# Design review: a minibinder for a spider transposon Pol protein

## The starting design

The target is the retrovirus-related Pol polyprotein from transposon TNT 1-94 of the spider Araneus ventricosus, possibly just one domain of it. The binder is a helical miniprotein of 92 residues.

Target sequence: MAESQARIETLSKSNFETWKLQMEAVLIKNDRFKYLSEVAPPPEPKEAYDSWKIEDSRTKADLILCIQPSELKLVKNCLTAKDMWEKLESTYQSKGPARKANLLKSLLQLKMETGSE

Starting binder: SDAEKELREKQNELQKSINKVDEQISDIEDLGFEEYVAEIKAEYETAKAKAEELKASEDATLDEIFDVAQELLPIYIKVLLKRLEIAIALNN

Modelled complex:
Amino acid sequence: MAESQARIETLSKSNFETWKLQMEAVLIKNDRFKYLSEVAPPPEPKEAYDSWKIEDSRTKADLILCIQPSELKLVKNCLTAKDMWEKLESTYQSKGPARKANLLKSLLQLKMETGSE
Amino acid sequence: SDAEKELREKQNELQKSINKVDEQISDIEDLGFEEYVAEIKAEYETAKAKAEELKASEDATLDEIFDVAQELLPIYIKVLLKRLEIAIALNN
């Protein structure tokens, strides 16, 4: 059985902005982006909460697979995908004027592997 | 109280969502691509007004805050997808 999925470089200290753009796109494609920022749903109904928790765990796994092992210690104690994402942003995200410059650079350099056409 | 603390925490998270949308739209405009977000800004204006009201309300329920956050999410996704359109245009 062949697997086909978007491929991105793993997160390192030097590629956060490009990695972020690509990771966001992958999660949007896979319908999991909302778990990066969604506040937990109400505790009732319990079935909806449990379903959210499963998808949150899957989103954490998606992130972990795209992080270099040397950087995983940063996020190993995060309870949710949202906590993990916020930790990554607080640790690596450029601030001030550098943030916009890095965004433009990342847009110019953005490469995503897509399925064969 | 614990209930008041939980409400303020959820309102703070709503503010973060507003800030993320505002920041991305502003970045796109500042880079010279304002036309890419013009329609999204119109849609966002309505959702933002609801979110600002609920963020400041002592009477807001957690369900109302969750619901407006769910309105903001597809808007934010649309903005991120416009960044992909911009990246394609820049690489032509």

Nothing here is measured in a lab: structures and outcomes alike are computed predictions.

The binder meets the target with two helices. Helix 1 is mostly acidic at the interface and forms salt bridges with the target's K82, R99 and K100. Helix 3 lays a largely hydrophobic face across the target's I28 and F33 and continues toward its L107, L108 and L110. Each candidate is built on the current lead, initially this design, and compared with it.

## The hydrophobic patch and the acidic face

The first candidate is L80→W, in helix 3, where the binder's leucine rests against the target's E24, I28 and F33. The L80→W form is predicted to grip the target less tightly. The model finds no reliable placement for it, and the replacement is dropped. Tryptophan is hydrophobic too, so its bulk is the likelier problem.

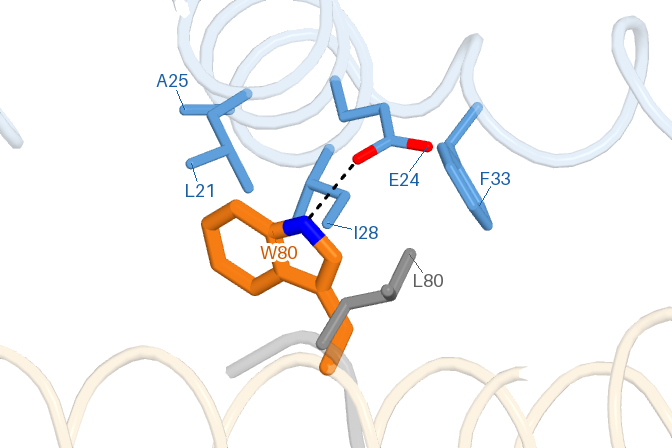
L80→W beside the target's L21, E24, A25, I28 and F33, with the old side chain gray, the new one orange and target residues blue, as in all close-ups. Only one of the repeated predictions is pictured each time, with dashes for its possible hydrogen bonds; the discussion ignores those that don't recur across predictions.

E13→D/E23→Y alters two acids in helix 1. The binder's E13 pairs with the target's K82 while lying near the like-charged E86, and its E23 both leans on and pairs with the target's R99. The change seems to hurt predicted binding badly. No dependable pose emerges. Shortening one acid and removing the other could compromise both salt bridges, but this candidate cannot apportion the damage.

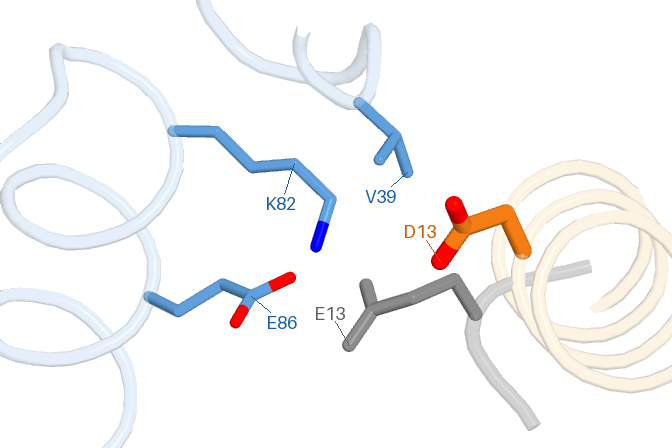
E13→D with the target's V39, K82 and E86.

In D27→M/N91→L, the binder's D27 starts out bridged to the target's R99 and against K100 and L103, while its N91 only grazes the target's L107, L108 and L110. With this pair, binding drops, per the model. M27 touches the target's R99, K100 and L103 without a salt bridge, and L91 meets K111 and T114. Hydrophobic contact may be a poor trade for the charge pair, though neither replacement is isolated.

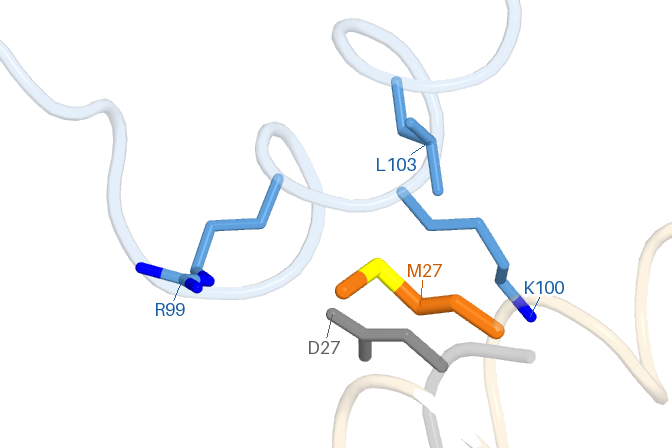
D27→M with the target's R99, K100 and L103.

K16→V/D30→E stays in helix 1, where the binder's K16 brushes the target's E86 and its D30 pairs with the target's K100. This form is expected to grip far less tightly. It has no trustworthy pose. Valine removes a positive charge and suits helices less well, while glutamate moves a negative charge outward; either could be responsible.

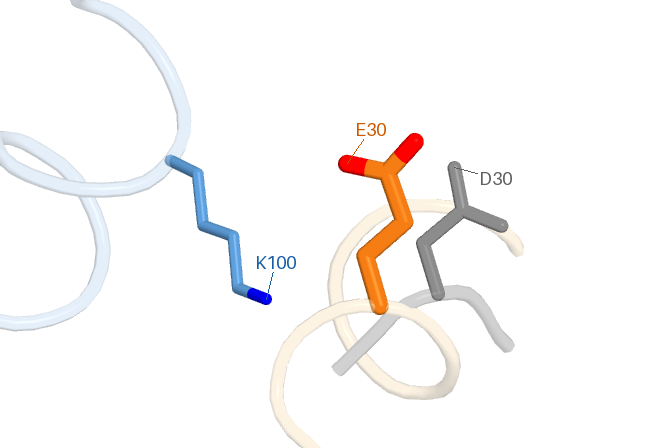
D30→E with the target's K100.

L31→M/L90→V exchanges two binder leucines, the first lying on the target's L103 and L104, the second on its L108. The change seems to do next to nothing to predicted binding, so the current lead stays. M31 keeps both partners, as a flexible hydrophobic residue plausibly would, while V90 has no lasting contact. Elsewhere, losses such as the binder's D30 bridge to K100 may be offset by new contacts, including hydrogen bonds from its E23 and Y76 to the target's Q93 and E24, respectively.

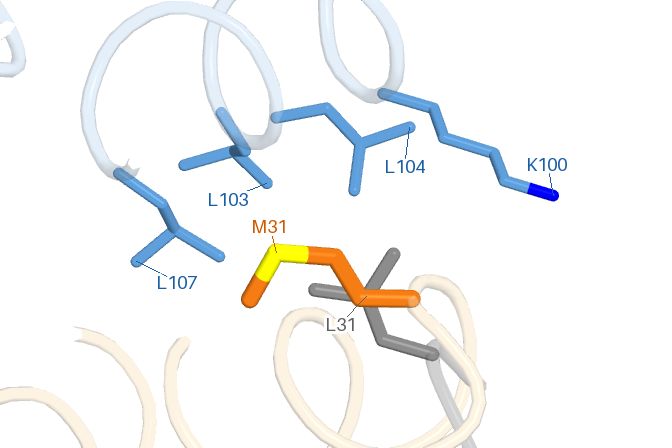
L31→M with the target's K100, L103, L104 and L107.

## Around the target's I28, F33, R99 and K100

K10→V/L81→K replaces a binder lysine that skims the target's V39 and a leucine that sits on the target's I28. Here modelled binding drops sharply. The complex cannot be placed with confidence. Putting a charge against isoleucine is the more obvious suspect, but the valine may contribute.

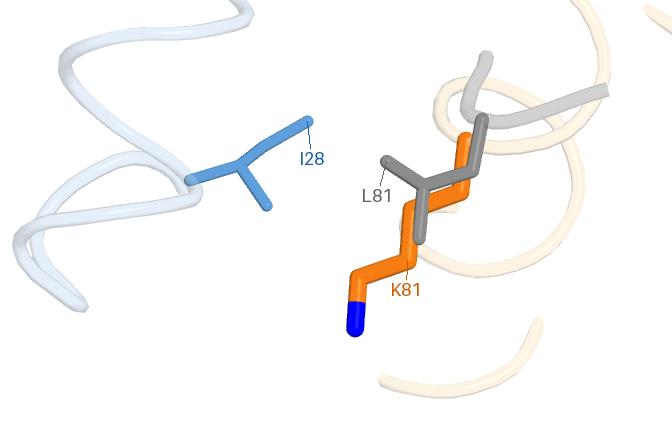
L81→K with the target's I28.

E23→Y now comes alone, removing the binder glutamate that lies along the target's R99 and pairs with it. The E23→Y form grips less tightly in the prediction. Tyrosine still touches R99, but the salt bridge is gone, suggesting that this spot wants charge as well as contact. The loss is milder than with E13→D/E23→Y, so shortening E13 apparently adds harm in that pair.

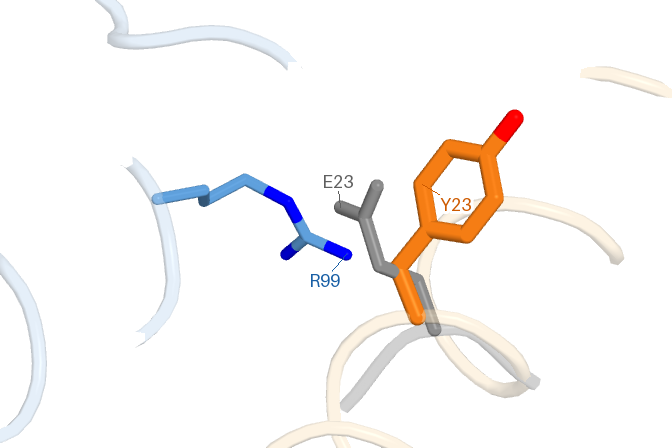
E23→Y with the target's R99.

L80→D returns to the binder leucine facing the target's E24, I28 and F33. The change seems to hurt greatly in the model. No convincing pose remains. Aspartate would put a negative charge beside both hydrophobic groups and another acid. Taken with the tryptophan result, this points to a preference for a medium-sized hydrophobic side chain.

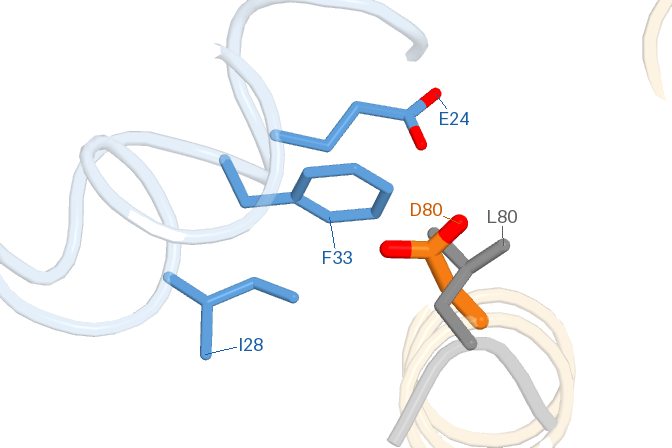
L80→D with the target's E24, I28 and F33.

D30→N/L31→F changes neighbors in helix 1: the aspartate paired with the target's K100 and the leucine on the target's L103 and L104. Binding falls steeply, per the model. The binder's position becomes uncertain. Asparagine gives up the charge, and a rigid ring may fit poorly where methionine is tolerated, but the two effects cannot be separated.

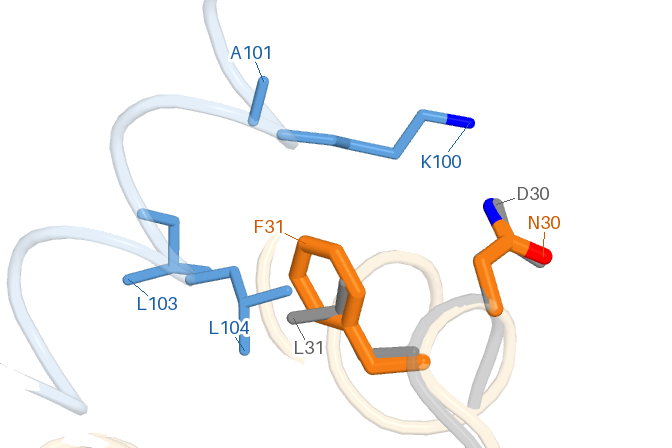
D30→N/L31→F laid onto the earlier design's pose, with the target's K100, A101, L103 and L104.

I77→K replaces the helix 3 isoleucine that covers the target's I28 and F33. The I77→K form is predicted to hold the target less tightly. Lysine still reaches both residues, yet the binder's D30 and R83 lose their salt bridges to the target's K100 and E24, and R83 leaves L21. A charged, flexible side chain probably seats the helix less well on this hydrophobic patch.

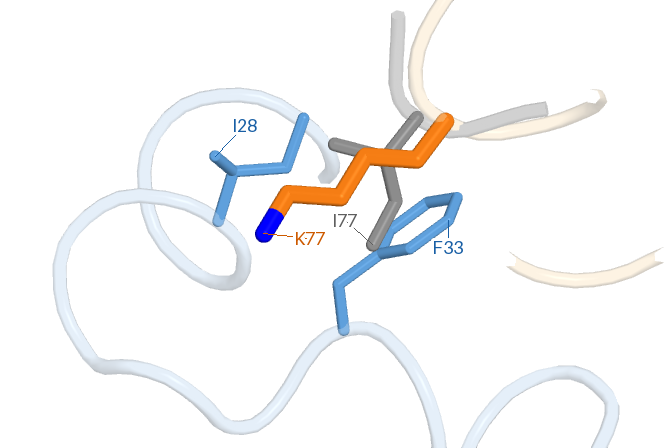
I77→K with the target's I28 and F33.

## Along helix 3 and away from the interface

L84→N puts a polar side chain in place of the binder leucine that rests on the target's A25. The change seems to help predicted binding, and this candidate becomes the current lead. N84 only lightly touches the target's L110, and the binder's D27 loses contact with L103. These contacts do not explain the gain; perhaps asparagine is better suited to the border between the target's A25 and its L110 loop.

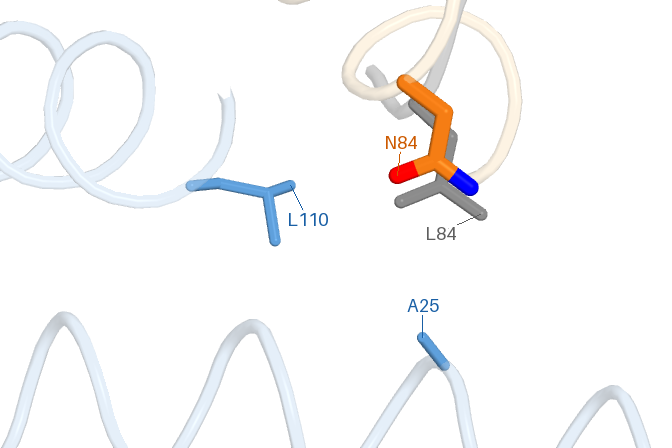
L84→N with the target's A25 and L110.

V37→I/D59→N alters helix 2 and a loop of the binder, where neither residue makes lasting contact with the target. Binding rises, per the model, and both replacements join N84 in the current lead. The new residues also stay clear of the target. The binder's D27, R83 and N91 gain contact with the target's L103, L107 and L108, respectively, while helix 1 loses some packing on K100 and L103. The effect is presumably indirect, and neither replacement can claim it alone.

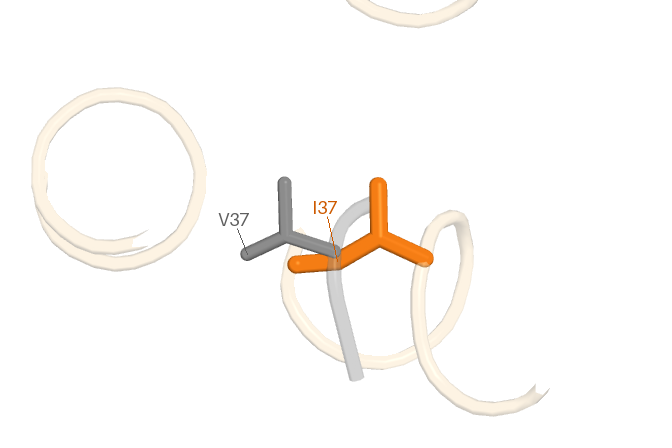
V37→I, with no target residue close enough to be drawn.

N84→A trims the binder's asparagine, which in the current lead lies against the target's L110. The N84→A form is expected to grip much less tightly. The model no longer settles on a pose. Since both leucine and alanine fare worse than asparagine, small size alone is unlikely to be its advantage; its polar amide or particular shape may matter.

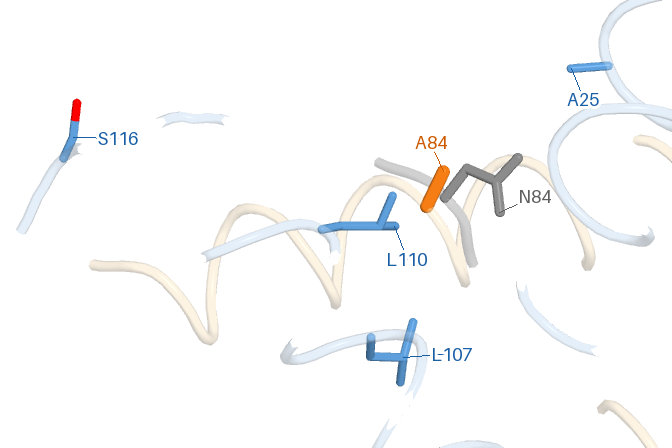
N84→A with the target's A25, L107, L110 and S116.

K10→W/L73→E replaces the binder lysine near the target's V39 and the leucine lying on the target's F33 and K34. The change seems to hurt modelled binding, and the current lead stands. W10 finds no steady partner. E73 touches the target's K34 and hydrogen-bonds to its backbone, but leaves F33. Lost hydrophobic cover may outweigh the new bond, although the tryptophan could share the blame.

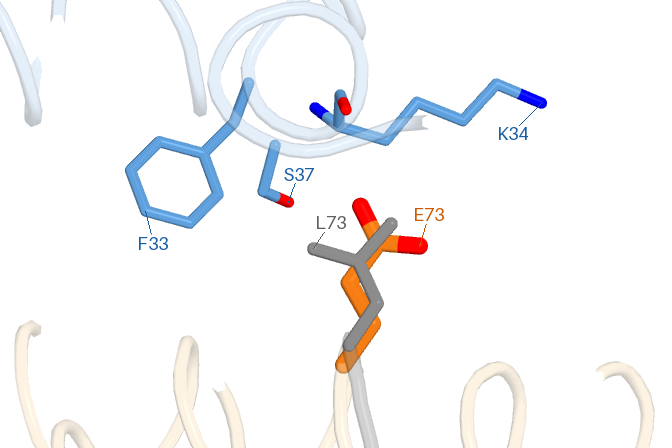
L73→E with the target's F33, K34 and S37.

I77→V/N84→R changes the binder's contacts with the target's I28 and F33, and with its L110. Predicted binding drops heavily. There is no reliable pose to inspect. Valine would cover less of the hydrophobic patch, and arginine may be too long for the space by the loop, but neither is tested separately.

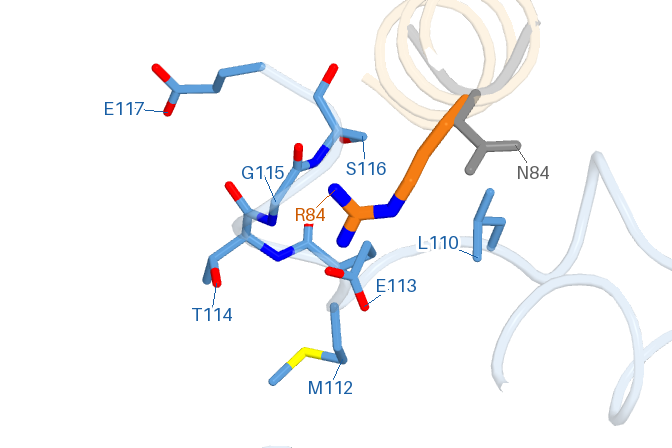
N84→R laid onto the earlier design's pose, with the target's L110 and its M112 through E117.

## The rim, the L107 contact and the R99 bridge

F66→Y adds a hydroxyl to a helix 3 residue that only just reaches the target's E38. The F66→Y form is predicted to grip more tightly and becomes the current lead. Tyrosine itself makes no steady target contact. Farther along the helix, the binder's I88 gains the target's L110, K111 and M112, while its L80 leaves I28. A small shift in seating may be responsible, though the contacts do not show how the hydroxyl would cause it.

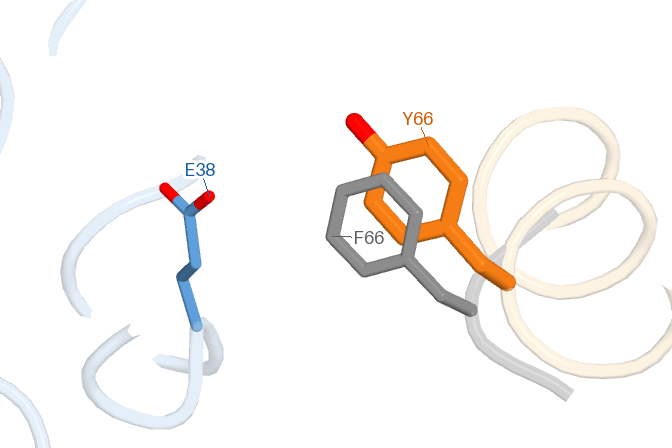
F66→Y with the target's E38.

A3→E/A87→I replaces two binder alanines, the first away from the interface and the second against the target's L107. The change seems to hurt severely in the prediction. E3 makes no steady contact. I87 keeps the target's L107 and the binder's L31 gains it, but R83 loses it, and the binder's N84 and I88 both come off L110. The branched side chain may prop the helix away from the target, although E3 is not ruled out.

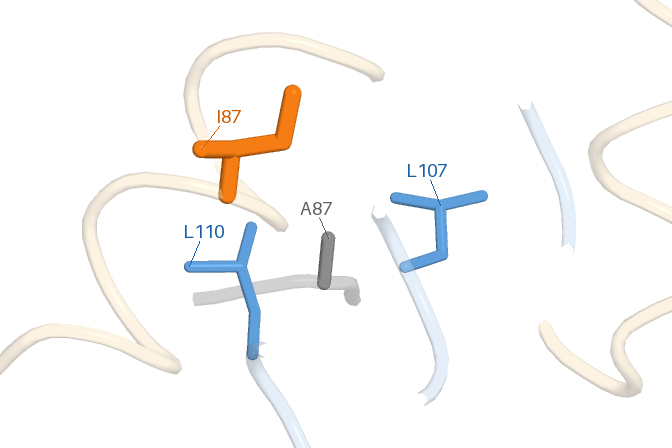
A87→I with the target's L107 and L110.

D27→E lengthens the binder acid that pairs with the target's R99 and touches its L103. Binding drops sharply, per the model. E27 keeps both contacts, but the binder's E23 loses R99 altogether, and its D30 trades the K100 salt bridge for a backbone hydrogen bond, with L31 now touching K100. One extra methylene appears to disrupt the neighboring charge pairs, so length matters even when charge is preserved.

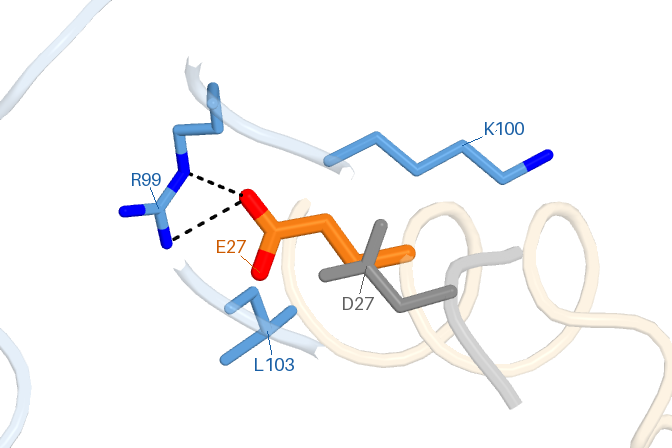
D27→E with the target's R99, K100 and L103.

A87→R puts a long, charged side chain in place of the binder alanine on the target's L107. The A87→R form is expected to grip far less tightly and is dropped. No credible pose is found. Together with the isoleucine candidate, this suggests that the position has little room to spare.

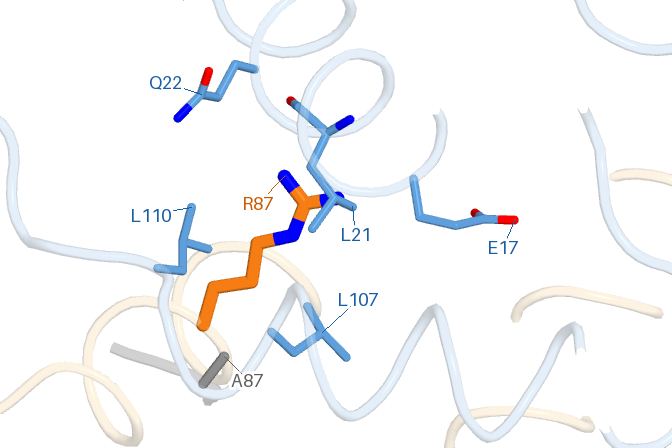
A87→R laid onto the earlier design's pose, with the target's E17, L21, Q22, L107 and L110.

## The resulting design

The best design overall carries V37→I/D59→N/F66→Y/L84→N. Its predicted binding is far better than the start's, and its interface is modelled with confidence. Of the four replacements, only N84 steadily touches the target.

Final binder: SDAEKELREKQNELQKSINKVDEQISDIEDLGFEEYIAEIKAEYETAKAKAEELKASENATLDEIYDVAQELLPIYIKVLLKRNEIAIALNN

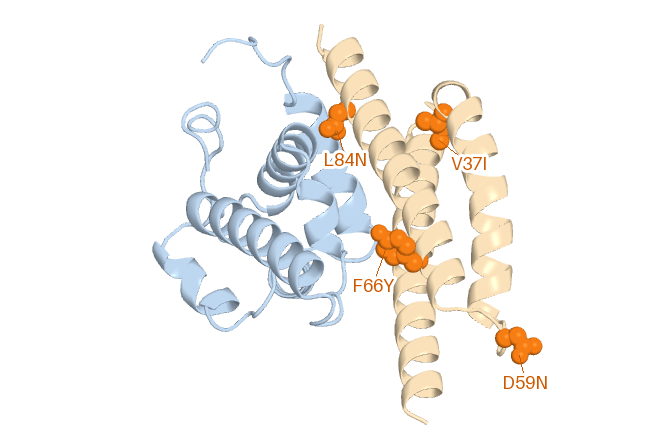
The whole final complex, with the target pale blue, the binder pale orange and side chains that differ from the start as orange spheres.

## What this target wants

On helix 1, the predictions favor acids of the right length: binder E23 and D27 against the target's R99, D30 against K100, and E13 against K82, with binder K16 pairing with the target's E86. The evidence is most direct for E23 and D27. The D30 bridge is less certain, since one candidate loses it at no clear cost.

On helix 3, they favor medium-sized hydrophobic residues, binder L73, I77, L80 and L81, over the target's I28 and F33 patch. Binder Y76 also rests on F33, and R83 pairs with the target's E24.

Toward the target's L107 to M112 stretch, they favor asparagine at binder position 84 and a small alanine at 87. Binder I88 adds hydrophobic contact, and N91 hydrogen-bonds to the target's backbone. Positions without direct contact also deserve attention, as Y66 and the I37/N59 pair show.

The predictions argue against charges on the hydrophobic patch, extra bulk at binder positions 80 and 87, removing the charge at 23, and lengthening the acid at 27.